Reshaping a nanobody against a DUF7344 protein

The surface this nanobody covers is mostly helical: two stretches of a DUF7344 domain-containing protein from Natronorubrum, mixing hydrophobic side chains with glutamines and acids. All structures and binding outcomes here are computed, and none comes from experiment.

Target: MTDRNVVGASDNTCTAISFDLLSDPCRQSIFQYVLQTRTDSVSFTELATNVGPRPASSAETDAESQALELELRHVHLPMLDDAGLLEYEPSTDRIRLDQSAFTDCLEDVHSTVTALQNASLEQSPPR

Starting nanobody: QVQLVETGGGLVQTGGSLRLSCKASGRVDNLLSMGWFRQAPGKERDFVAKIGVSSGRTTYADSVKGRFTISRDNASNMVYLLMNNLKPEDTAVYYCAALDFLSILYLPGSDYDYWGQGTQVTVSS

The two are predicted to dock like this:
């Protein structure tokens, strides 16, 4: 079974991937970090220090920190790399970021949500 | 947090042109998109055009394509709407709007976050 997002390899495929990328609190945190810092690259250590499913607190355990790092290395960074938002090489400590790809992803989500809300398929108008 | 102020509205004859301006000020660092909407008396507010703050990508309502042009000056946080070949049906209050990317990240169903007070455009025969 191929990727469920193969329908028309076009802008529509990018939109479906964009919703999936934003469905996870850690990836949402990565988006916020990248867009607020506007940097074109970051070290893995700096990223891991600043992102997570919630803001870092003063008492993060070694186990919690290690779990986040594993999830970043094996799930989130590979997903974002596959989607073209960043370049992640597991053997290096440097991650190259594509600012326009991050903003394009958010713009795609916004356009889709707005189109769905404005379509007259809903019968509850106080919109 | 973000204040939007429109200028440039007025009275113009059919076939004429106007340029609306919108100045964004305050905490503008997180803006993803800016745009123009309009509302004629007794009607719902309609989308006119939008521009991506970083991408520069533009989108227009079908009713204004080919006649209106949205543009942005990054240095000044100004967004413009050049309206050519104006028609009486373009008569409306025009509103500038802006979208914070944090809203899309955490509340993707929300409308634009910030709205100006509006500027009147009246197109006479």
């Amino acid at each position: 079974m191929t990727d469920r997002n193969v329908v028309g390899a076009s802008d529509n495929t990018c939109t479906a991937i964009s919703f999936d990328l934003l469905s996870d609190p850690c990836r949402q945190s990565i988006f916020q970090y990248v867009l607020q810092t506007r940097t074109d690259s970051v070290s893995f250590t700096e990223l891991a220090t600043n992102v997570g499913p919630r803001p870092a607190s003063s008492a993060e355990t070694d186990a919690e920190s290690q779990a986040l790092e594993l999830e970043l290395r094996h799930v989130h960074l590979p997903m974002l790399d596959d989607a073209g938002l960043l370049e992640y090489e597991p053997s290096t400590d440097r991650i190259r970021l594509d600012q326009s790809a991050f903003t394009d992803c958010l713009e795609d989500v916004h356009s889709t949500v707005t189109a769905l809300q404005n379509a007259s398929l809903e019968q509850s108008p106080p919109r | 947090q973000v204040q939007l102020v429109e200028t440039g509205g007025g009275l113009v004859q059919t076939g004429g042109s106007l340029r609306l301006s919108c100045k964004a000020s305050g905490r503008v660092d997180n803006l993803l998109s800016m745009g123009w909407f309009r509302q004629a008396p007794g009607k719902e507010r309609d989308f006119v055009a939008k521009i991506g703050v970083s991408s520069g990508r533009t989108t227009y309502a079908d009713s204004v394509k080919g006649r209106f042009t949205i543009s942005r000056d990054n240095a000044s946080n100004m967004v413009y709407l050049l309206m050519n070949n104006l028609k009486p049906e373009d008569t409306a209050v025009y509103y500038c709007a802006a979208l914070d990317f944090l809203s899309i990240l955490y509340l993707p169903g929300s409308d634009y976050d910030y709205w100006g007070q509006g500027t009147q455009v009246t197109v006479s025969s």

Numbering runs sequentially along each chain, without an antibody scheme. The binder's CDR3 spans both stretches, from target Q28 to Q36 and from L106 onward. In CDR2, R57 forms salt bridges with target E107 and D108, while CDR1 reaches target R38. Each round alters the binder and is compared with the baseline, the best design so far.

Round 1 swaps N to T at position 30 and L to F at position 32, both in CDR1. Predicted binding is reduced. T30 rests against target Q36, which asparagine only grazed, and F32 meets the same target T103, L106 and E107 as leucine did. The ring may be too bulky there, but neither swap is tested alone.

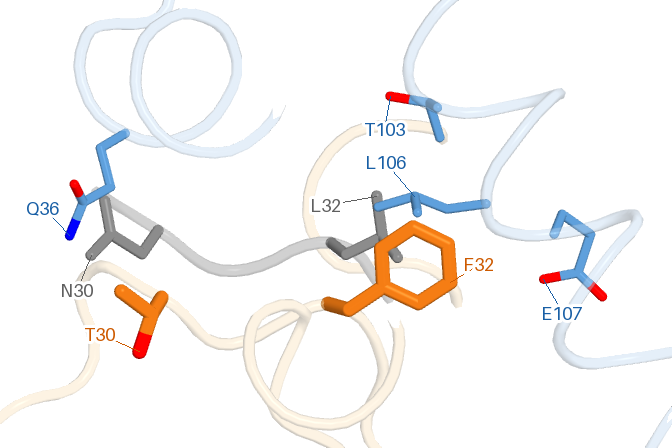
N30T and L32F near target Q36, T103, L106 and E107, with old side chains gray, new ones orange and target residues blue. These views use one predicted model apiece and draw its polar contacts as dashes; a bond that most other predictions lack is treated as absent in the text.

Round 2 swaps G to S at position 109 in CDR3. Predicted affinity is higher, and this becomes the baseline. Like glycine, serine only brushes target V113 and Q117, now along with H110. Elsewhere, binder D29 gains a salt bridge with target R38. Serine may steady the loop, since it allows fewer backbone conformations than glycine.

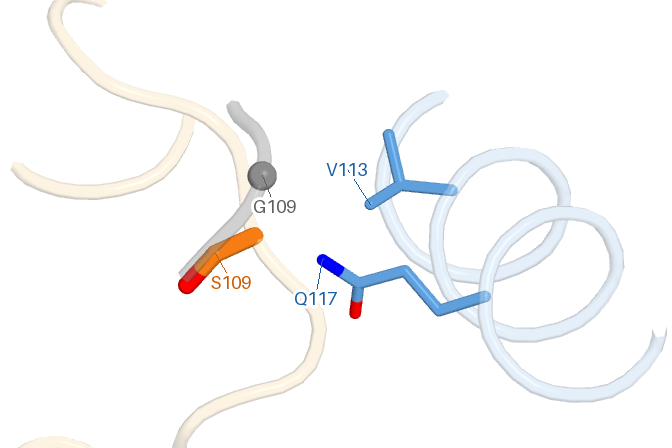
G109S beside target V113 and Q117.

Round 3 swaps S to W at position 110 in CDR3, and the design is predicted to bind worse. Serine sits against target T114 and hydrogen bonds to Q117 through both backbone and side chain. Tryptophan lies against target V113 and Q117, keeping only the backbone bond. Its added surface apparently does not repay what it displaces.

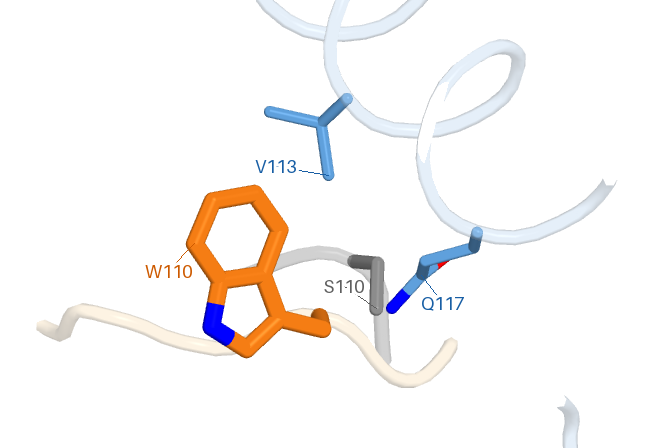
S110W near target V113 and Q117, with the old binder laid onto the new pose.

Round 4 swaps Y to G at position 106 and P to L at position 108, both in CDR3. Predicted binding is sharply reduced, and the complex cannot be modelled reliably. In the baseline, Y106 leans on target Q28 and hydrogen bonds to Q32, while P108 skims target V109 and V113. Adding a glycine while removing a proline could loosen the loop, besides sacrificing the tyrosine's contacts.

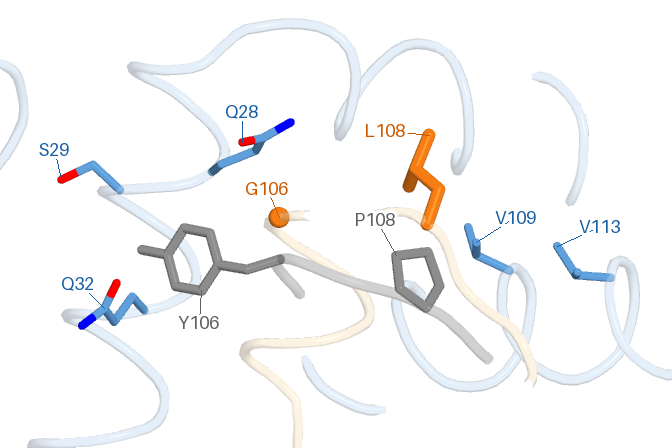
Y106G and P108L with target Q28, S29, Q32, V109 and V113.

Round 5 swaps S to Y at position 110. Predicted binding is essentially unchanged, so serine stays. Tyrosine gives up target T114 and Q117 for V109, H110 and V113, with a backbone hydrogen bond to H110, and binder D29 loses its salt bridge. These new contacts seem to offset the losses, so size alone cannot explain the tryptophan result.

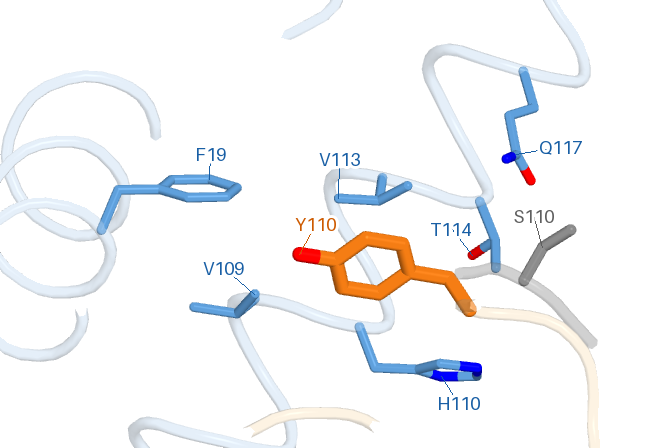
S110Y among target F19, V109, H110, V113, T114 and Q117.

Round 6 swaps P to M at position 108. This is predicted to be tolerated, with no real gain, and the baseline stands. The long, flexible methionine reaches target F19 and L22, hydrophobic residues beyond proline's range, but the D29 salt bridge again disappears. Proline is evidently replaceable here.

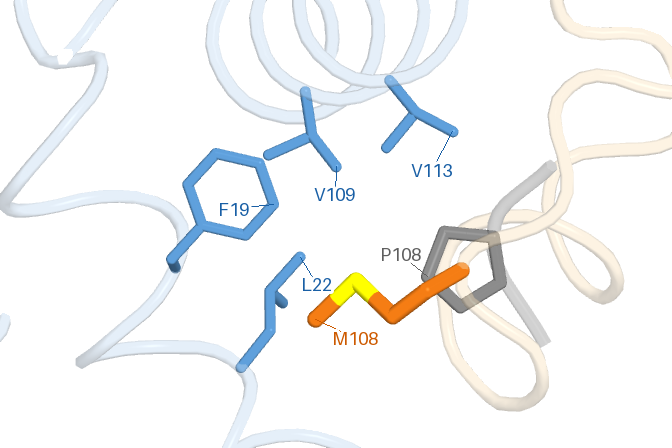
P108M with target F19, L22, V109 and V113.

Round 7 swaps I to V at position 104 in CDR3. The result is a better predicted binder and the new baseline. Both residues nestle against target L106, V109 and H110, so the contacts do not explain the gain. Valine, one carbon smaller, may simply fit with less strain.

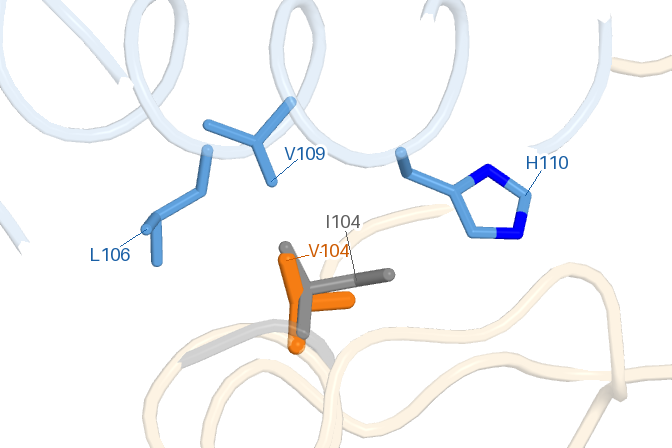
I104V against target L106, V109 and H110.

Round 8 swaps S to A at position 33 in CDR1, leaving predicted affinity about the same. Neither residue makes lasting contact with the target, which may be why the hydroxyl is dispensable. The swap is not kept.

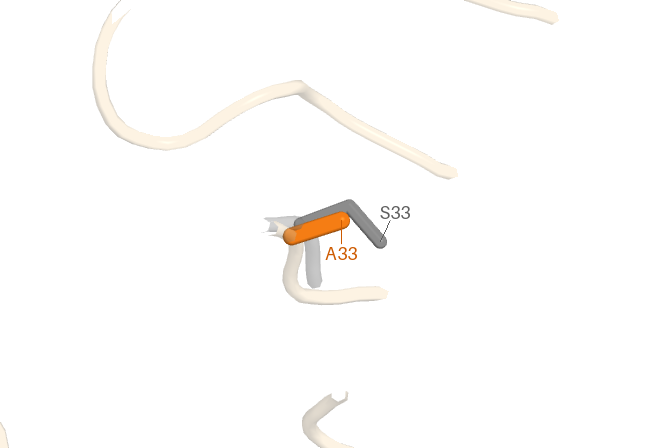
S33A, with no target residue close enough to be drawn.

Round 9 swaps L to F at position 99 and F to W at position 101, both in CDR3. The pair is predicted to be severely damaging, and no trustworthy pose emerges. In the baseline, L99 touches target H110, and F101 covers target L35, Q36 and L106. Enlarging both may overcrowd the interface, though either could be responsible.

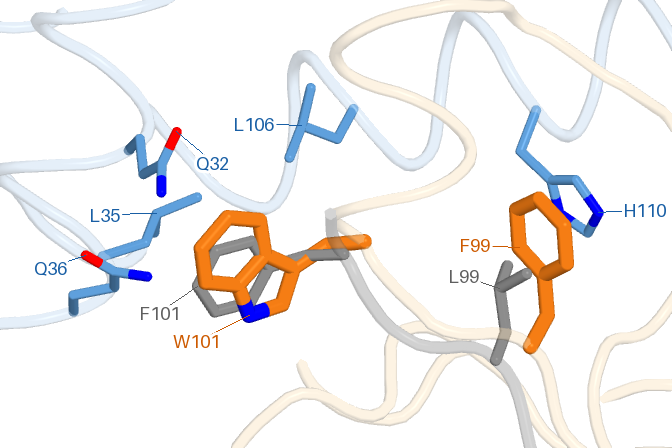
L99F and F101W with target Q32, L35, Q36, L106 and H110.

Round 10 swaps L to T at position 99 and S to R at position 109. Predicted affinity is much lower. Threonine still meets target H110, but offers less hydrophobic surface. S109, which in this baseline makes a backbone hydrogen bond to target H110, gives way to an arginine that only grazes H110 and V113. Binder L32 also loses target T103, and binder S110 loses target T114. The cost cannot be divided between the swaps.

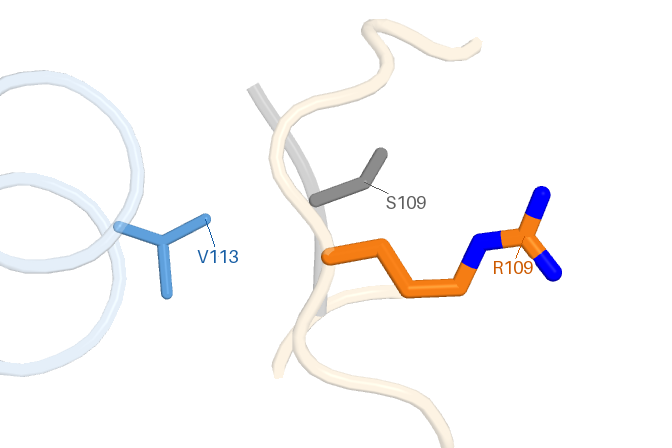
S109R near target V113.

Round 11 swaps K to T at position 50 in CDR2 and L to H at position 99, giving a poorer predicted binder. The short threonine loses lysine's hydrogen bond to target S111, while histidine stays against target H110. The pose shifts: framework F47 picks up target T114 and N118, but binder R57 loses its salt bridge to target E107. Either swap could have unseated the binder.

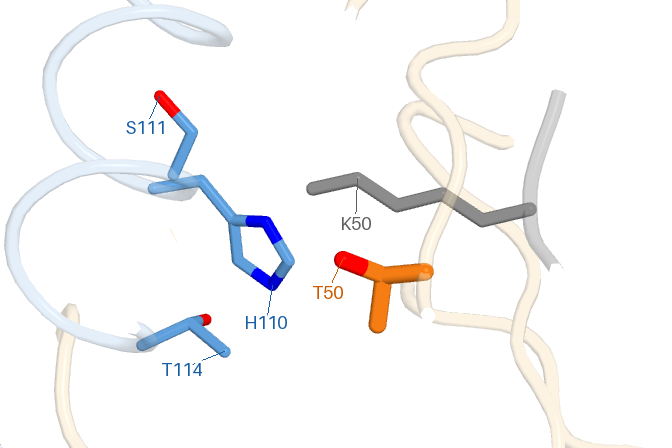
K50T near target H110, S111 and T114.

Round 12 swaps Y to Q at position 106. Predicted binding is reduced. Glutamine can form hydrogen bonds, yet it keeps neither tyrosine's bond to target Q32 nor its contact with Q28. Neighbouring binder L105 also loses its hold on target Q28, backbone bond included. The ring therefore seems to help position this part of the loop.

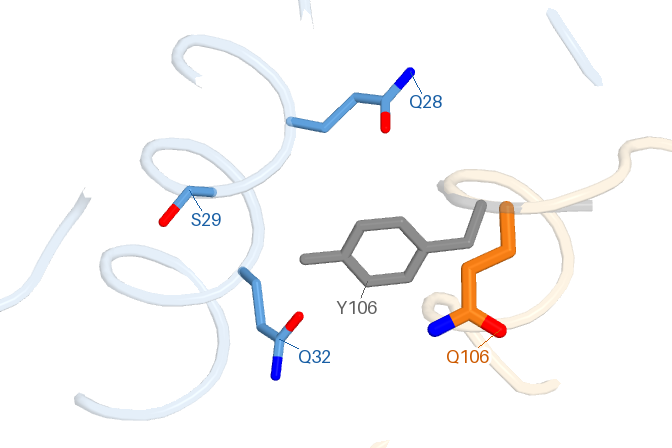
Y106Q near target Q28, S29 and Q32.

Round 13 swaps L to R at position 102 and L to Y at position 105, both in CDR3. The design is predicted to bind far worse, and its placement on the target is uncertain. In the baseline, L102 lies against target Q32, and L105 against Q28, F31 and Q32. A charge or a large ring may fit poorly where compact hydrophobic side chains sat.

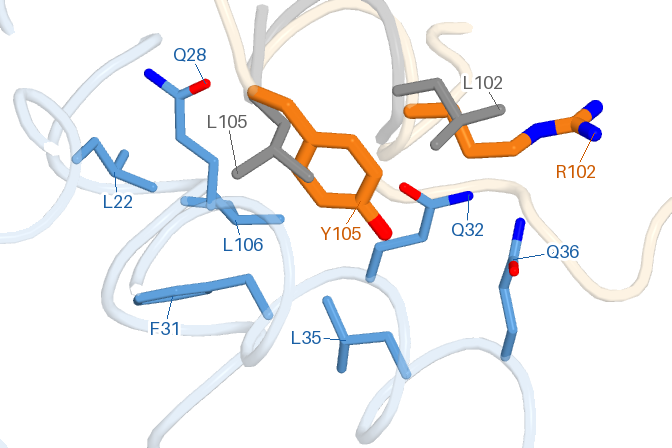
L102R and L105Y with target L22, Q28, F31, Q32, L35, Q36 and L106.

Round 14 swaps N to G at position 30. Predicted binding is about level, and asparagine stays. Glycine drops a glancing contact with target Q36 that probably contributes little in this baseline.

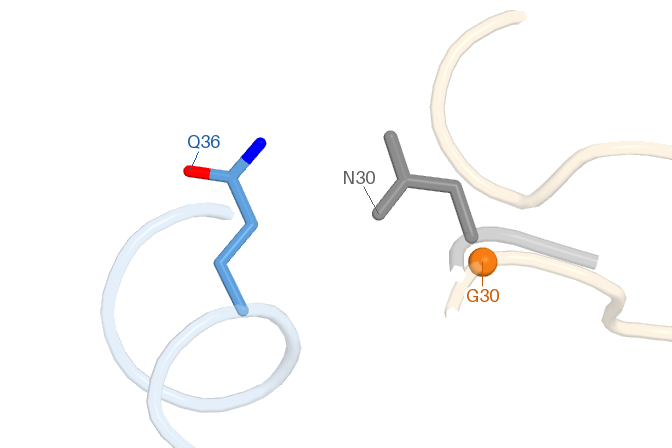
N30G near target Q36.

Round 15 swaps S to L at position 54 in CDR2 and L to I at position 105. Predicted binding is improved, and both enter the baseline. L54 settles against target T103, which serine scarcely reached. I105 keeps the backbone bond to target Q28 and the contacts with Q28, F31 and Q32, and adds target L106, which binder F101 relinquishes. Binder N30 gains a hydrogen bond to target Q36, and binder P108 closes on target V109.

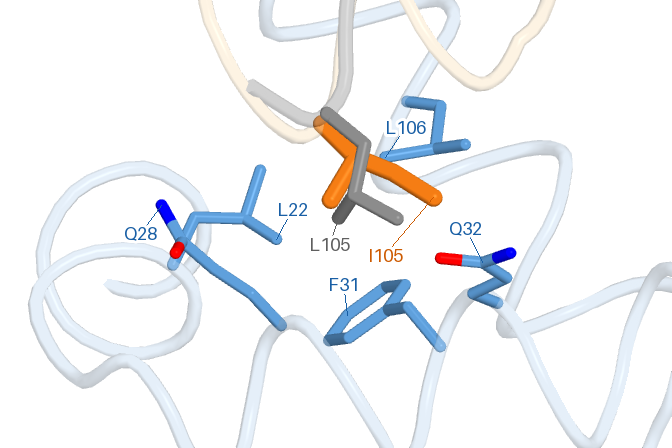
L105I with target L22, Q28, F31, Q32 and L106.

Round 16 swaps I to L at position 105, keeping L54. Predicted affinity is lower, so isoleucine stays. Leucine loses target L106, and binder P108 loses target V109, although binder F101 regains target L106. This isolates a benefit of isoleucine, whose branch near the backbone may suit the space better. What L54 adds alone remains unresolved.

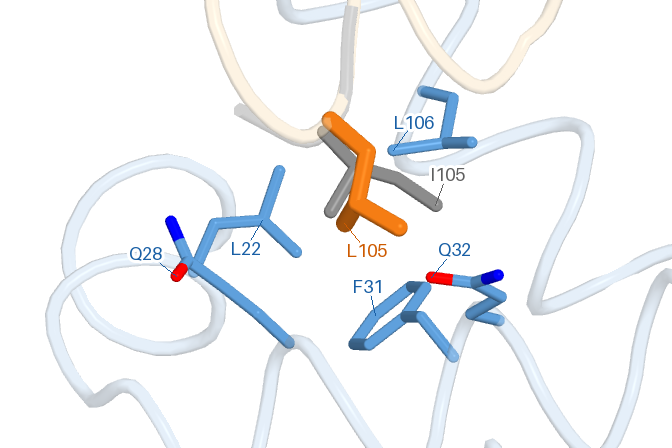
I105L with target L22, Q28, F31, Q32 and L106.

The best design comes from round 15 and carries S to L at position 54, I to V at position 104, L to I at position 105 and G to S at position 109. It is predicted to bind far better than the start, with a confidently modelled interface.

Final nanobody: QVQLVETGGGLVQTGGSLRLSCKASGRVDNLLSMGWFRQAPGKERDFVAKIGVLSGRTTYADSVKGRFTISRDNASNMVYLLMNNLKPEDTAVYYCAALDFLSVIYLPSSDYDYWGQGTQVTVSS

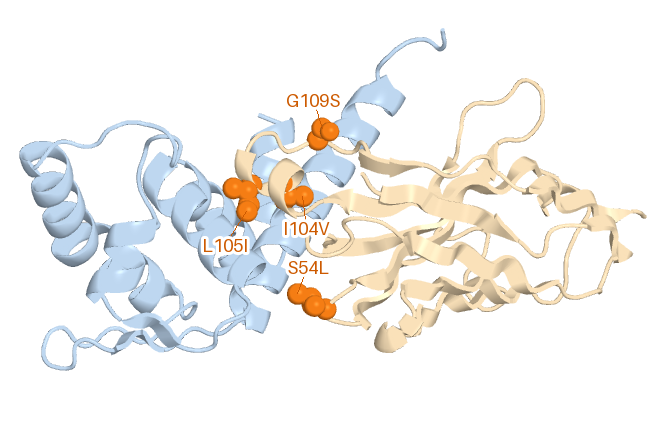
The final complex, with the target pale blue, the binder pale orange and side chains that differ from the start as orange spheres.

Against this target, the predictions favor a closely fitted, hydrophobic CDR3. Binder V104 and I105, both compact and branched, cover target F31, L106 and V109, flanked by L99, F101 and L102. Y106 supplies a ring and hydroxyl for target Q28 and Q32, and serine is preferred to glycine at binder position 109. Around this core, the best model has binder L32 and L54 on target T103, and polar links from binder K50 to target S111, R57 to E107 and D108, and S110 to Q117.

Binder positions 30, 33 and 108 each tolerate a swap without predicted gain, and position 110 accepts tyrosine but not tryptophan. The predictions argue against giving up Y106. They also warn against larger rings or arginine in the hydrophobic core, and against replacing K50 or L99, though that evidence comes only from paired swaps.